# Reading a nanobody interface on a RimJ/RimL-type acetyltransferase

The surface in question is a mostly helical patch near the end of the target's chain. Its middle is nonpolar, with A121 on one helix and W177, L178 and A182 on another. Charge surrounds that middle: D124 in a loop, and R174, E175 and R181 on the second helix. The strand residues L5 and A6 lie along one side. The target is a protein N-acetyltransferase of the RimJ/RimL family, from Chitinibacteraceae, and enzymes of this family move an acetyl group from acetyl-CoA onto protein N-termini.

The binder is a nanobody, numbered straight along the chain shown, not by an antibody scheme. The structures and the binding effects here are all computed, not measured, and any of them could be wrong.

Target sequence: MIPSLATPRLTLNAFTPADGPRVEHLAGAFEIADTTLSIPHPYPAGAAVEWIAGHADAWAGQRQLCLAIRLRDSGELIGACGYPQLQMGHQAEIGFWIGAPYWGQGYATEAAQALVDHAFATLDLRRVHAWHLARNPASGRVQQKIGLQPEGMRRQHVVKWEKAENVVMYGLLREEWLALRASR

Starting binder, the first parent sequence: QVQLQESGGGLVQAGGSLRLSCAASRSLSNIRFNNWYRQPPGMQRELVATINFNGRIEYADSVKGRFTISRDRARNTVYLQMNSLKPEDTGVYYCNALVLNKEKGTYDDYWGQGTQVTVSS

Computed backbone of the complex, before any changes:
Amino acid sequence: MIPSLATPRLTLNAFTPADGPRVEHLAGAFEIADTTLSIPHPYPAGAAVEWIAGHADAWAGQRQLCLAIRLRDSGELIGACGYPQLQMGHQAEIGFWIGAPYWGQGYATEAAQALVDHAFATLDLRRVHAWHLARNPASGRVQQKIGLQPEGMRRQHVVKWEKAENVVMYGLLREEWLALRASR
Amino acid sequence: QVQLQESGGGLVQAGGSLRLSCAASRSLSNIRFNNWYRQPPGMQRELVATINFNGRIEYADSVKGRFTISRDRARNTVYLQMNSLKPEDTGVYYCNALVLNKEKGTYDDYWGQGTQVTVSS
Repeated sequence: MIPSLATPRLTLNAFTPADGPRVEHLAGAFEIADTTLSIPHPYPAGAAVEWIAGHADAWAGQRQLCLAIRLRDSGELIGACGYPQLQMGHQAEIGFWIGAPYWGQGYATEAAQALVDHAFATLDLRRVHAWHLARNPASGRVQQKIGLQPEGMRRQHVVKWEKAENVVMYGLLREEWLALRASR
Repeated sequence: QVQLQESGGGLVQAGGSLRLSCAASRSLSNIRFNNWYRQPPGMQRELVATINFNGRIEYADSVKGRFTISRDRARNTVYLQMNSLKPEDTGVYYCNALVLNKEKGTYDDYWGQGTQVTVSS
């Protein structure tokens, strides 16, 4: 079963088909697609429900984890997070997006921290990693706040809208994460 | 309120041995990690040894080969056998348990109060 995680302000849990229109609305904003690789723009009608329908199998197959980010008090969906790539016994990529109206409130950091904790404490992974487009430094600040360390820049590493983009890479090892918890 | 209680600290000569114990005040379910940390004088707390729910064990490089972590699940007690002690091993030793709260979906840390280990030259 897809896990449910909690933070002081957030519940991170499975999407339902009823979330489809909300995902399309929030992820359909240009600002979301512009700073991610896999979110389409324009967002096709019905695509969110199809995407949600695949989540249980992706988790059961140990390939991906996809969680809705919800405000704890209202249940309102404000974004998504998870492991876009999961290698059980080894590592997870972490990824997230927050709907534009909810930016600047630390929600991305809070959700990402919960994913890192789950990766190490429940999945017993050896490392987590993340990346962002070089032109999106806000994501880098989130990754540093949760303790990921820079691992360099890969030049022209991805192609987005027919333009080669540099990416900045981050990682965190299990023993580094354990050490960070001692100082929290 | 669960408390972890360390015991077995004290003063020892360099080259000596100590065995620390960490007992829980009551049973804890869903423990993900049992950890030993230490805080040397004037320094930050640092990880010494860890054993997780799968039985995987890791040591800080500075203690590898000299220290051994073990666990008695039936007694909810974790041990740290410390051999070939050096003055650099002096510090307050803390045990820690990281526990999954399945109902809330959170991870809780439980800490002991610490036990002093002093290694004289």

In the starting model, CDR1 and the framework cover the nonpolar middle, CDR2 handles D124 and R174, and CDR3 runs from A6 across to D117 and R181. Each candidate below changes one or two binder residues in the parent sequence of the moment.

## CDR3, between A6 and R181

The first candidate changes K to Y at position 104. Carrying it, the binder is probably no different from the parent sequence. Binder K104 sits at the edge of the interface, with only a faint contact to the target's A6. Y104 keeps that faint contact and adds an equally light one to R72. A side chain with so little to hold on to probably has little to gain or lose, so K104 stays.

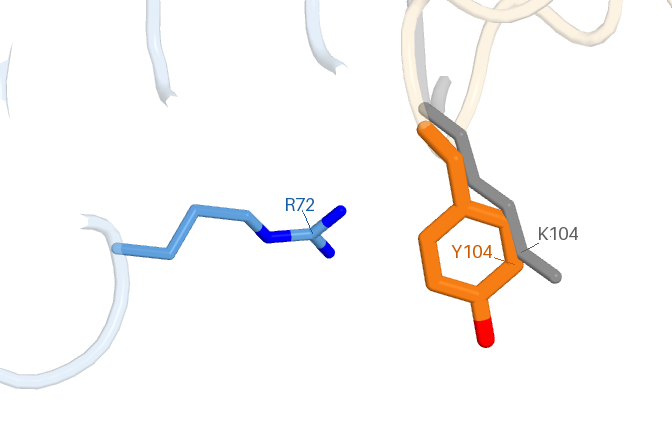
Close-up of K104Y with the target's R72 drawn; in the close-ups the old side chain is gray, the new one orange and the target's residues blue. These views use one predicted model apiece and draw its polar contacts as dashes; the discussion ignores those that don't recur across predictions.

Next is D to K at position 109. Versus the parent sequence, this one is predicted to bind far worse. Binder D109 forms a salt bridge with the target's R181. K109 puts a positive charge where the negative one was, and the model no longer finds a dependable placement for the binder. The likely reason is simple: lysine and R181 repel each other. D109 is kept.

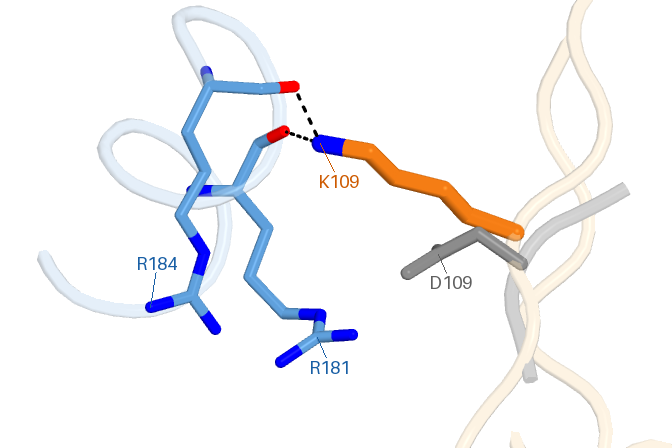
Close-up of D109K, with the target's R181 and R184 drawn.

The third candidate makes two changes in the same loop, G to R at position 105 and Y to G at position 107. Binding is evaluated for the pair, and the prediction is that it suffers badly. The backbone of G105 hydrogen-bonds to the backbone of A6, while Y107 covers D117, H118 and A121 and hydrogen-bonds to T122. With both changes in place the modelled complex is unreliable, so no new contacts can be read from it. Glycine has no side chain to replace the tyrosine's contacts, which may be part of the loss, but the pair can't be split into separate effects. Neither change is carried forward.

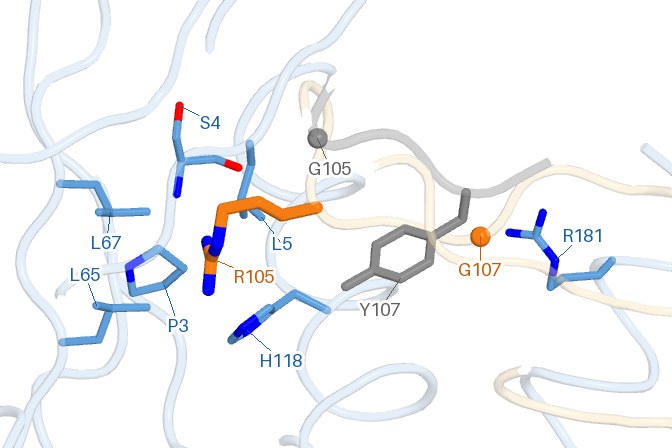
Close-up of G105R and Y107G, laid onto the earlier design's pose, with the target's P3, S4, L5, L65, L67, H118 and R181 drawn.

## CDR2, around D124 and R174

Now N to W at position 52. Carrying this change, the binder is probably far weaker than the parent sequence. N52 is a small polar residue that hydrogen-bonds to the target's D124. W52 is much larger and mostly nonpolar, and the model can't place the complex with any certainty. A plausible reading is that the acidic D124 is better served by a compact polar group than by a big ring system. N52 remains.

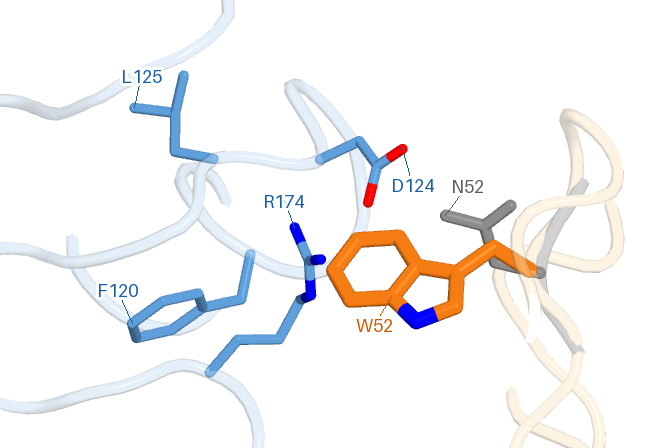
Close-up of N52W, laid onto the earlier design's pose, with the target's F120, D124, L125 and R174 drawn.

A few residues along, the change is R to L at position 56. Versus the parent sequence, the candidate is expected to bind far worse. R56 forms a salt bridge with D124 and also lies against R174, even though both of those arginines are positive. Leucine takes away the awkward like charge, but it takes away the partner for D124 too, and the predicted pose is no longer trustworthy. The lost salt bridge probably matters more than the relieved repulsion. R56 stays in the parent sequence.

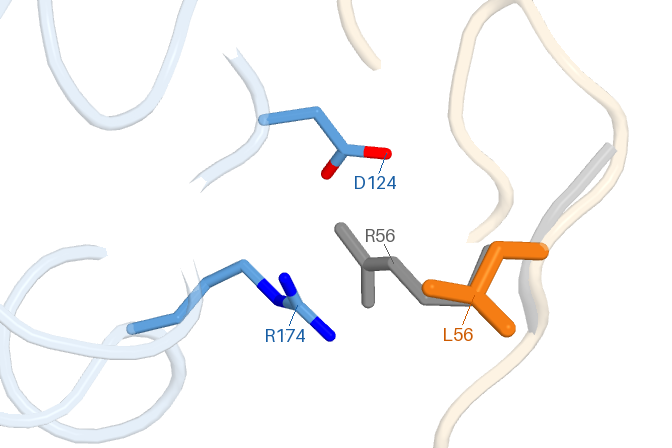
Close-up of R56L, laid onto the earlier design's pose, with the target's D124 and R174 drawn.

## CDR2 and CDR3 changed together

The next candidate pairs F to S at position 53 with T to G at position 106. Binding is evaluated for the two together, and they are predicted to hurt it severely. F53, in CDR2, rests against D124; T106, in CDR3, rests against A6. Both replacements are smaller, and the model gives no placement worth interpreting. Less contact surface at both ends of the interface could explain this, though nothing here says which position matters more. Both original residues are retained.

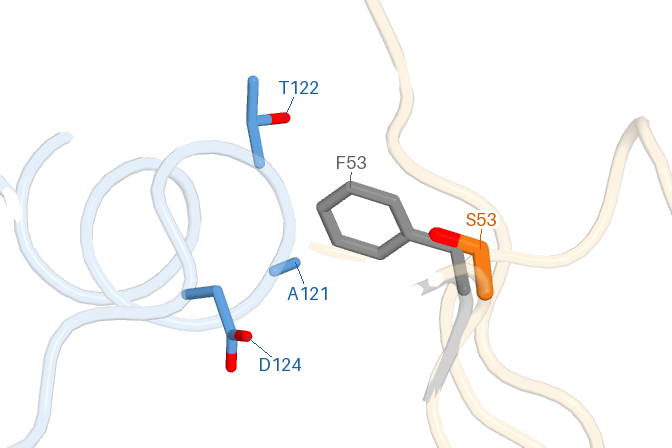
Close-up of F53S, laid onto the earlier design's pose, with the target's A121, T122 and D124 drawn.

Another pair follows: F to L at position 53 and D to Y at position 109. Carrying both, the binder is probably much weaker than the parent sequence. F53 again gives up its aromatic ring beside D124, and D109 gives up the negative charge that pairs with R181. Once more the modelled complex can't be relied on. Tyrosine has no charge to offer R181, so a missing salt bridge is a reasonable suspect, but the F53 change may contribute as well. The parent sequence is still the starting one.

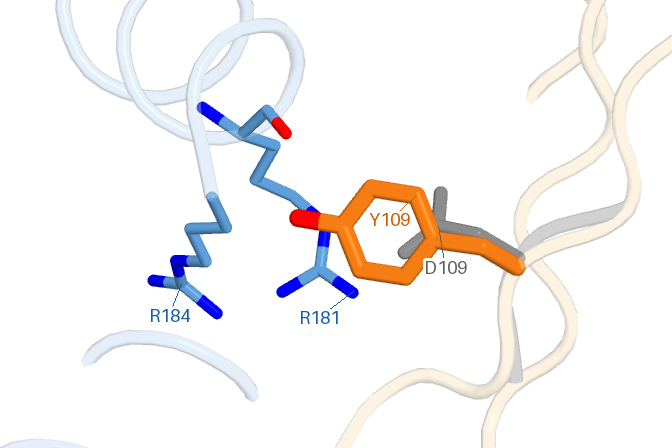
Close-up of D109Y, laid onto the earlier design's pose, with the target's R181 and R184 drawn.

## CDR1, over A121, W177 and L178

Here the changes are R to K at position 32 and F to Y at position 33. Versus the parent sequence, the candidate is predicted to bind far better, and both changes are carried forward.

The local contacts don't explain that. R32 hydrogen-bonds to the backbone of A121 and T122 and touches A121; K32 keeps only the touch. F33 covers F120, A121, W177 and L178; Y33 keeps just W177 and L178. The gains appear in the framework, where R45 now hydrogen-bonds to the backbone of A182 and W111 to the backbone of R184. A slightly resettled binder may account for the improvement, but the two changes are never tested apart.

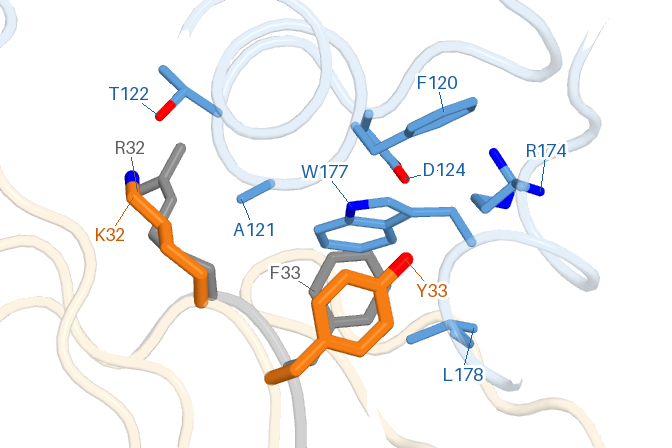
Close-up of R32K and F33Y, with the target's F120, A121, T122, D124, R174, W177 and L178 drawn.

## CDR3 again, from the S4–A6 edge to D117

With K32 and Y33 in the parent sequence, the next change is G to N at position 105. Binding is evaluated for it alone, and the prediction is a clear improvement. N105 keeps the backbone-to-backbone hydrogen bond with A6 and adds side-chain contact with S4 and L5. Glycine has no side chain to reach them with, so the extra contact is the likely source of the gain. N105 joins the parent sequence.

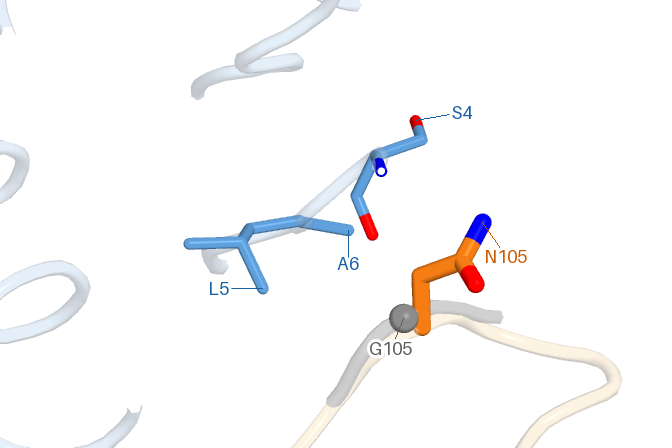
Close-up of G105N, with the target's S4, L5 and A6 drawn.

Two positions on, Y becomes E at position 107. Carrying this change, the binder is probably far weaker than the parent sequence. Y107 covers D117, H118 and A121 and hydrogen-bonds to T122. In the new model the binder sits differently on the target, and E107 lies against K145 instead. Glutamate has no aromatic ring to cover the original patch, which probably counts against it. Y107 is kept.

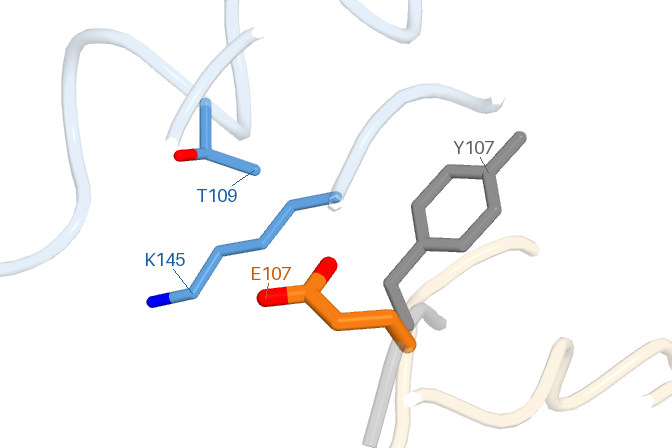
Close-up of Y107E, with the old binder laid onto the new pose and the target's T109 and K145 drawn.

## The CDR2 base, facing L178

The change is T to A at position 50. Versus the parent sequence, it is predicted to bind better, and it is carried forward. Both T50 and A50 touch L178, so the contact survives the loss of the hydroxyl. Around it, Y37 now also reaches R181, and E58 also touches L178. A small, wholly nonpolar side chain probably suits a leucine neighbor a little better than threonine does.

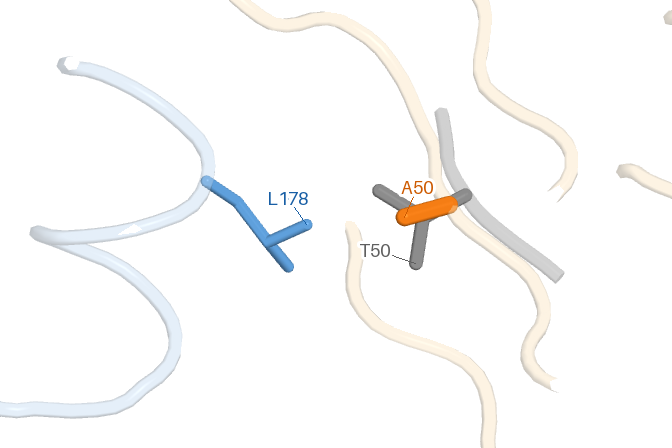
Close-up of T50A, with the target's L178 drawn.

## CDR3 over W177, and its tyrosine

The parent sequence now has K32, Y33, A50 and N105. The next change is L to D at position 98. Binding is evaluated for it, and the prediction is a large loss. L98 lies against W177 and R181. D98 gains a salt bridge with R181 but no longer touches W177. D109 picks up a salt bridge with R184, while Y37 loses R181 and W111 loses its hydrogen bond to R184. The new salt bridges evidently don't compensate in the model, perhaps because a charged group is a poor match for W177. L98 stays.

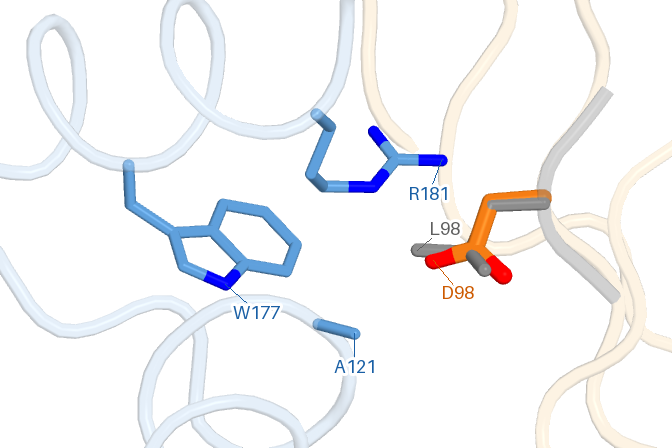
Close-up of L98D, with the target's A121, W177 and R181 drawn.

Position 107 comes up again, this time Y to T. Carrying threonine, the binder is probably weaker than the parent sequence, by a clear margin. Everything Y107 does disappears: T107 has no lasting contact with the target. It still has a hydroxyl, but it is much smaller and has no ring, so size is the likely shortfall. Y107 remains.

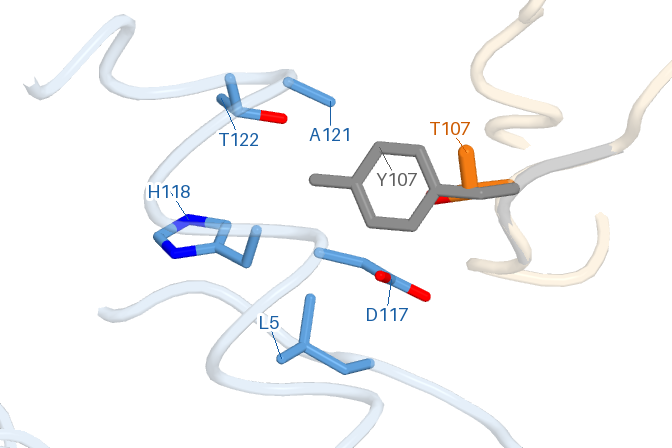
Close-up of Y107T, with the target's L5, D117, H118, A121 and T122 drawn.

## Across the interface, from R174 to A6

This candidate combines E to Q at position 58 with T to M at position 106. Versus the parent sequence, it is expected to bind far worse. E58 forms a salt bridge with R174, despite having E175 close by, and touches L178. Q58 keeps L178 and touches E175, but without a charge it can't form the salt bridge. M106 holds on to A6 and adds T7, while W111 loses its hydrogen bond to R184. The missing salt bridge is a fair suspect, though the T106 change can't be cleared. Neither change is kept.

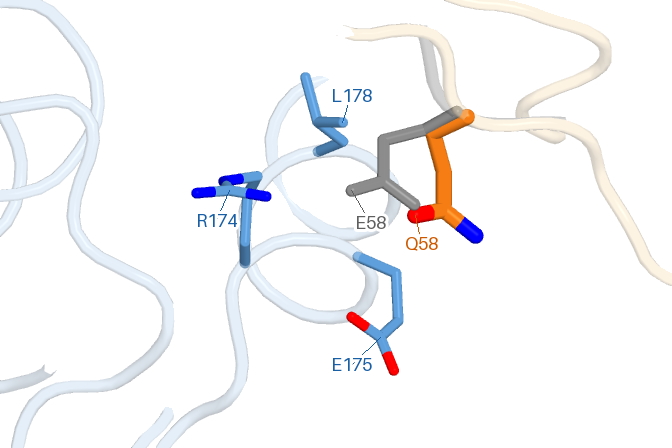
Close-up of E58Q, with the target's R174, E175 and L178 drawn.

## CDR3 beside D117 and W177

Y to K at position 107 is next. Binding is evaluated for it, and the change is predicted to hurt badly. Lysine might look attractive next to the acidic D117, yet the model settles on no reliable pose. As with the other replacements here, the aromatic ring is gone, and a favorable charge doesn't seem to make up for it. Y107 stays put.

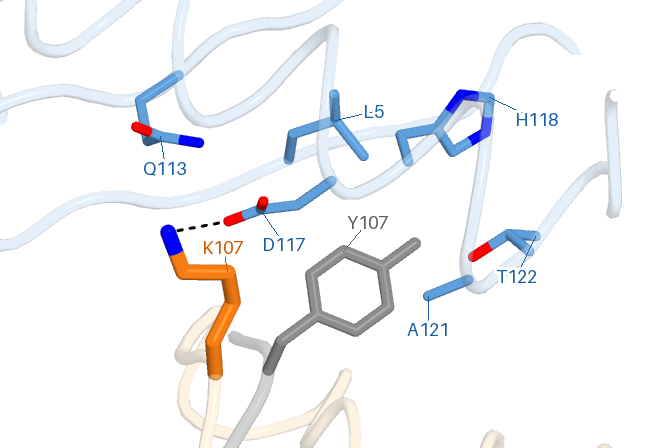
Close-up of Y107K, with the target's L5, Q113, D117, H118, A121 and T122 drawn.

Then L to W at position 98. Carrying it, the binder is probably weaker than the parent sequence, again by a clear margin. W98 still touches R181 and adds D117 and A121, but it loses W177, and W111 loses its hydrogen bond to R184. Tryptophan is nonpolar like leucine but much bulkier, so size is the probable problem. L98 is retained.

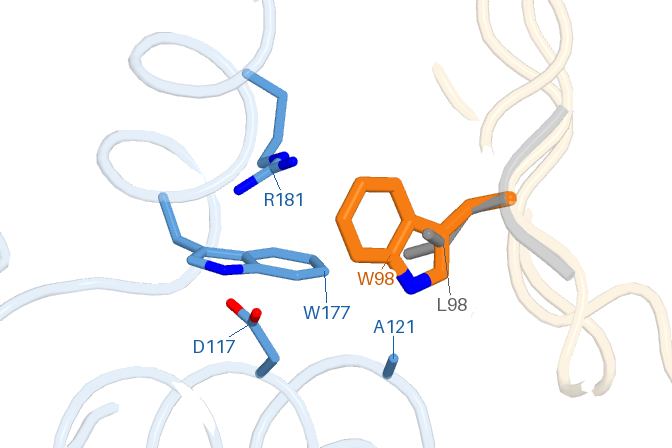
Close-up of L98W, with the target's D117, A121, W177 and R181 drawn.

The best design by prediction is therefore the parent sequence with R32K, F33Y, T50A and G105N, modelled as a far stronger binder than the starting one.

Final binder: QVQLQESGGGLVQAGGSLRLSCAASRSLSNIKYNNWYRQPPGMQRELVAAINFNGRIEYADSVKGRFTISRDRARNTVYLQMNSLKPEDTGVYYCNALVLNKEKNTYDDYWGQGTQVTVSS

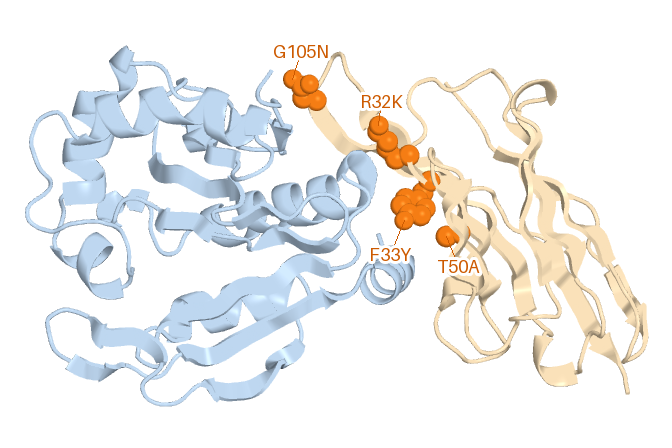
The whole final complex, target pale blue and binder pale orange, with the side chains that differ from the start as orange spheres.

## What this surface wants from a binder

The predictions favor matching charge at the rim. D109 facing R181 should stay acidic, and R56 facing D124 should stay basic. N52 does best as a small polar residue beside D124. E58 probably earns its place through R174, but it was only changed along with T106.

Over the nonpolar middle, they favor side chains of the right size. Position 98 wants leucine: an acid and a bulkier ring both lose W177 and both fare worse. Position 50 favors alanine against L178. Position 107 wants its tyrosine, since glutamate, threonine and lysine each do worse alone, whatever their charge.

Along the strand, asparagine at position 105 is favored for its added reach to S4 and L5. K32 and Y33 are favored only as a pair, for reasons the contacts leave open. F53 and T106 look worth keeping, but they were only ever changed in combination with other residues. Position 104 seems free to vary, at least between lysine and tyrosine.

The things to avoid are reversing a charge at the rim, putting a charge against W177, and trading away the ring at 107. A new contact is no guarantee either: both changes at position 98 gain some and are still predicted to bind worse.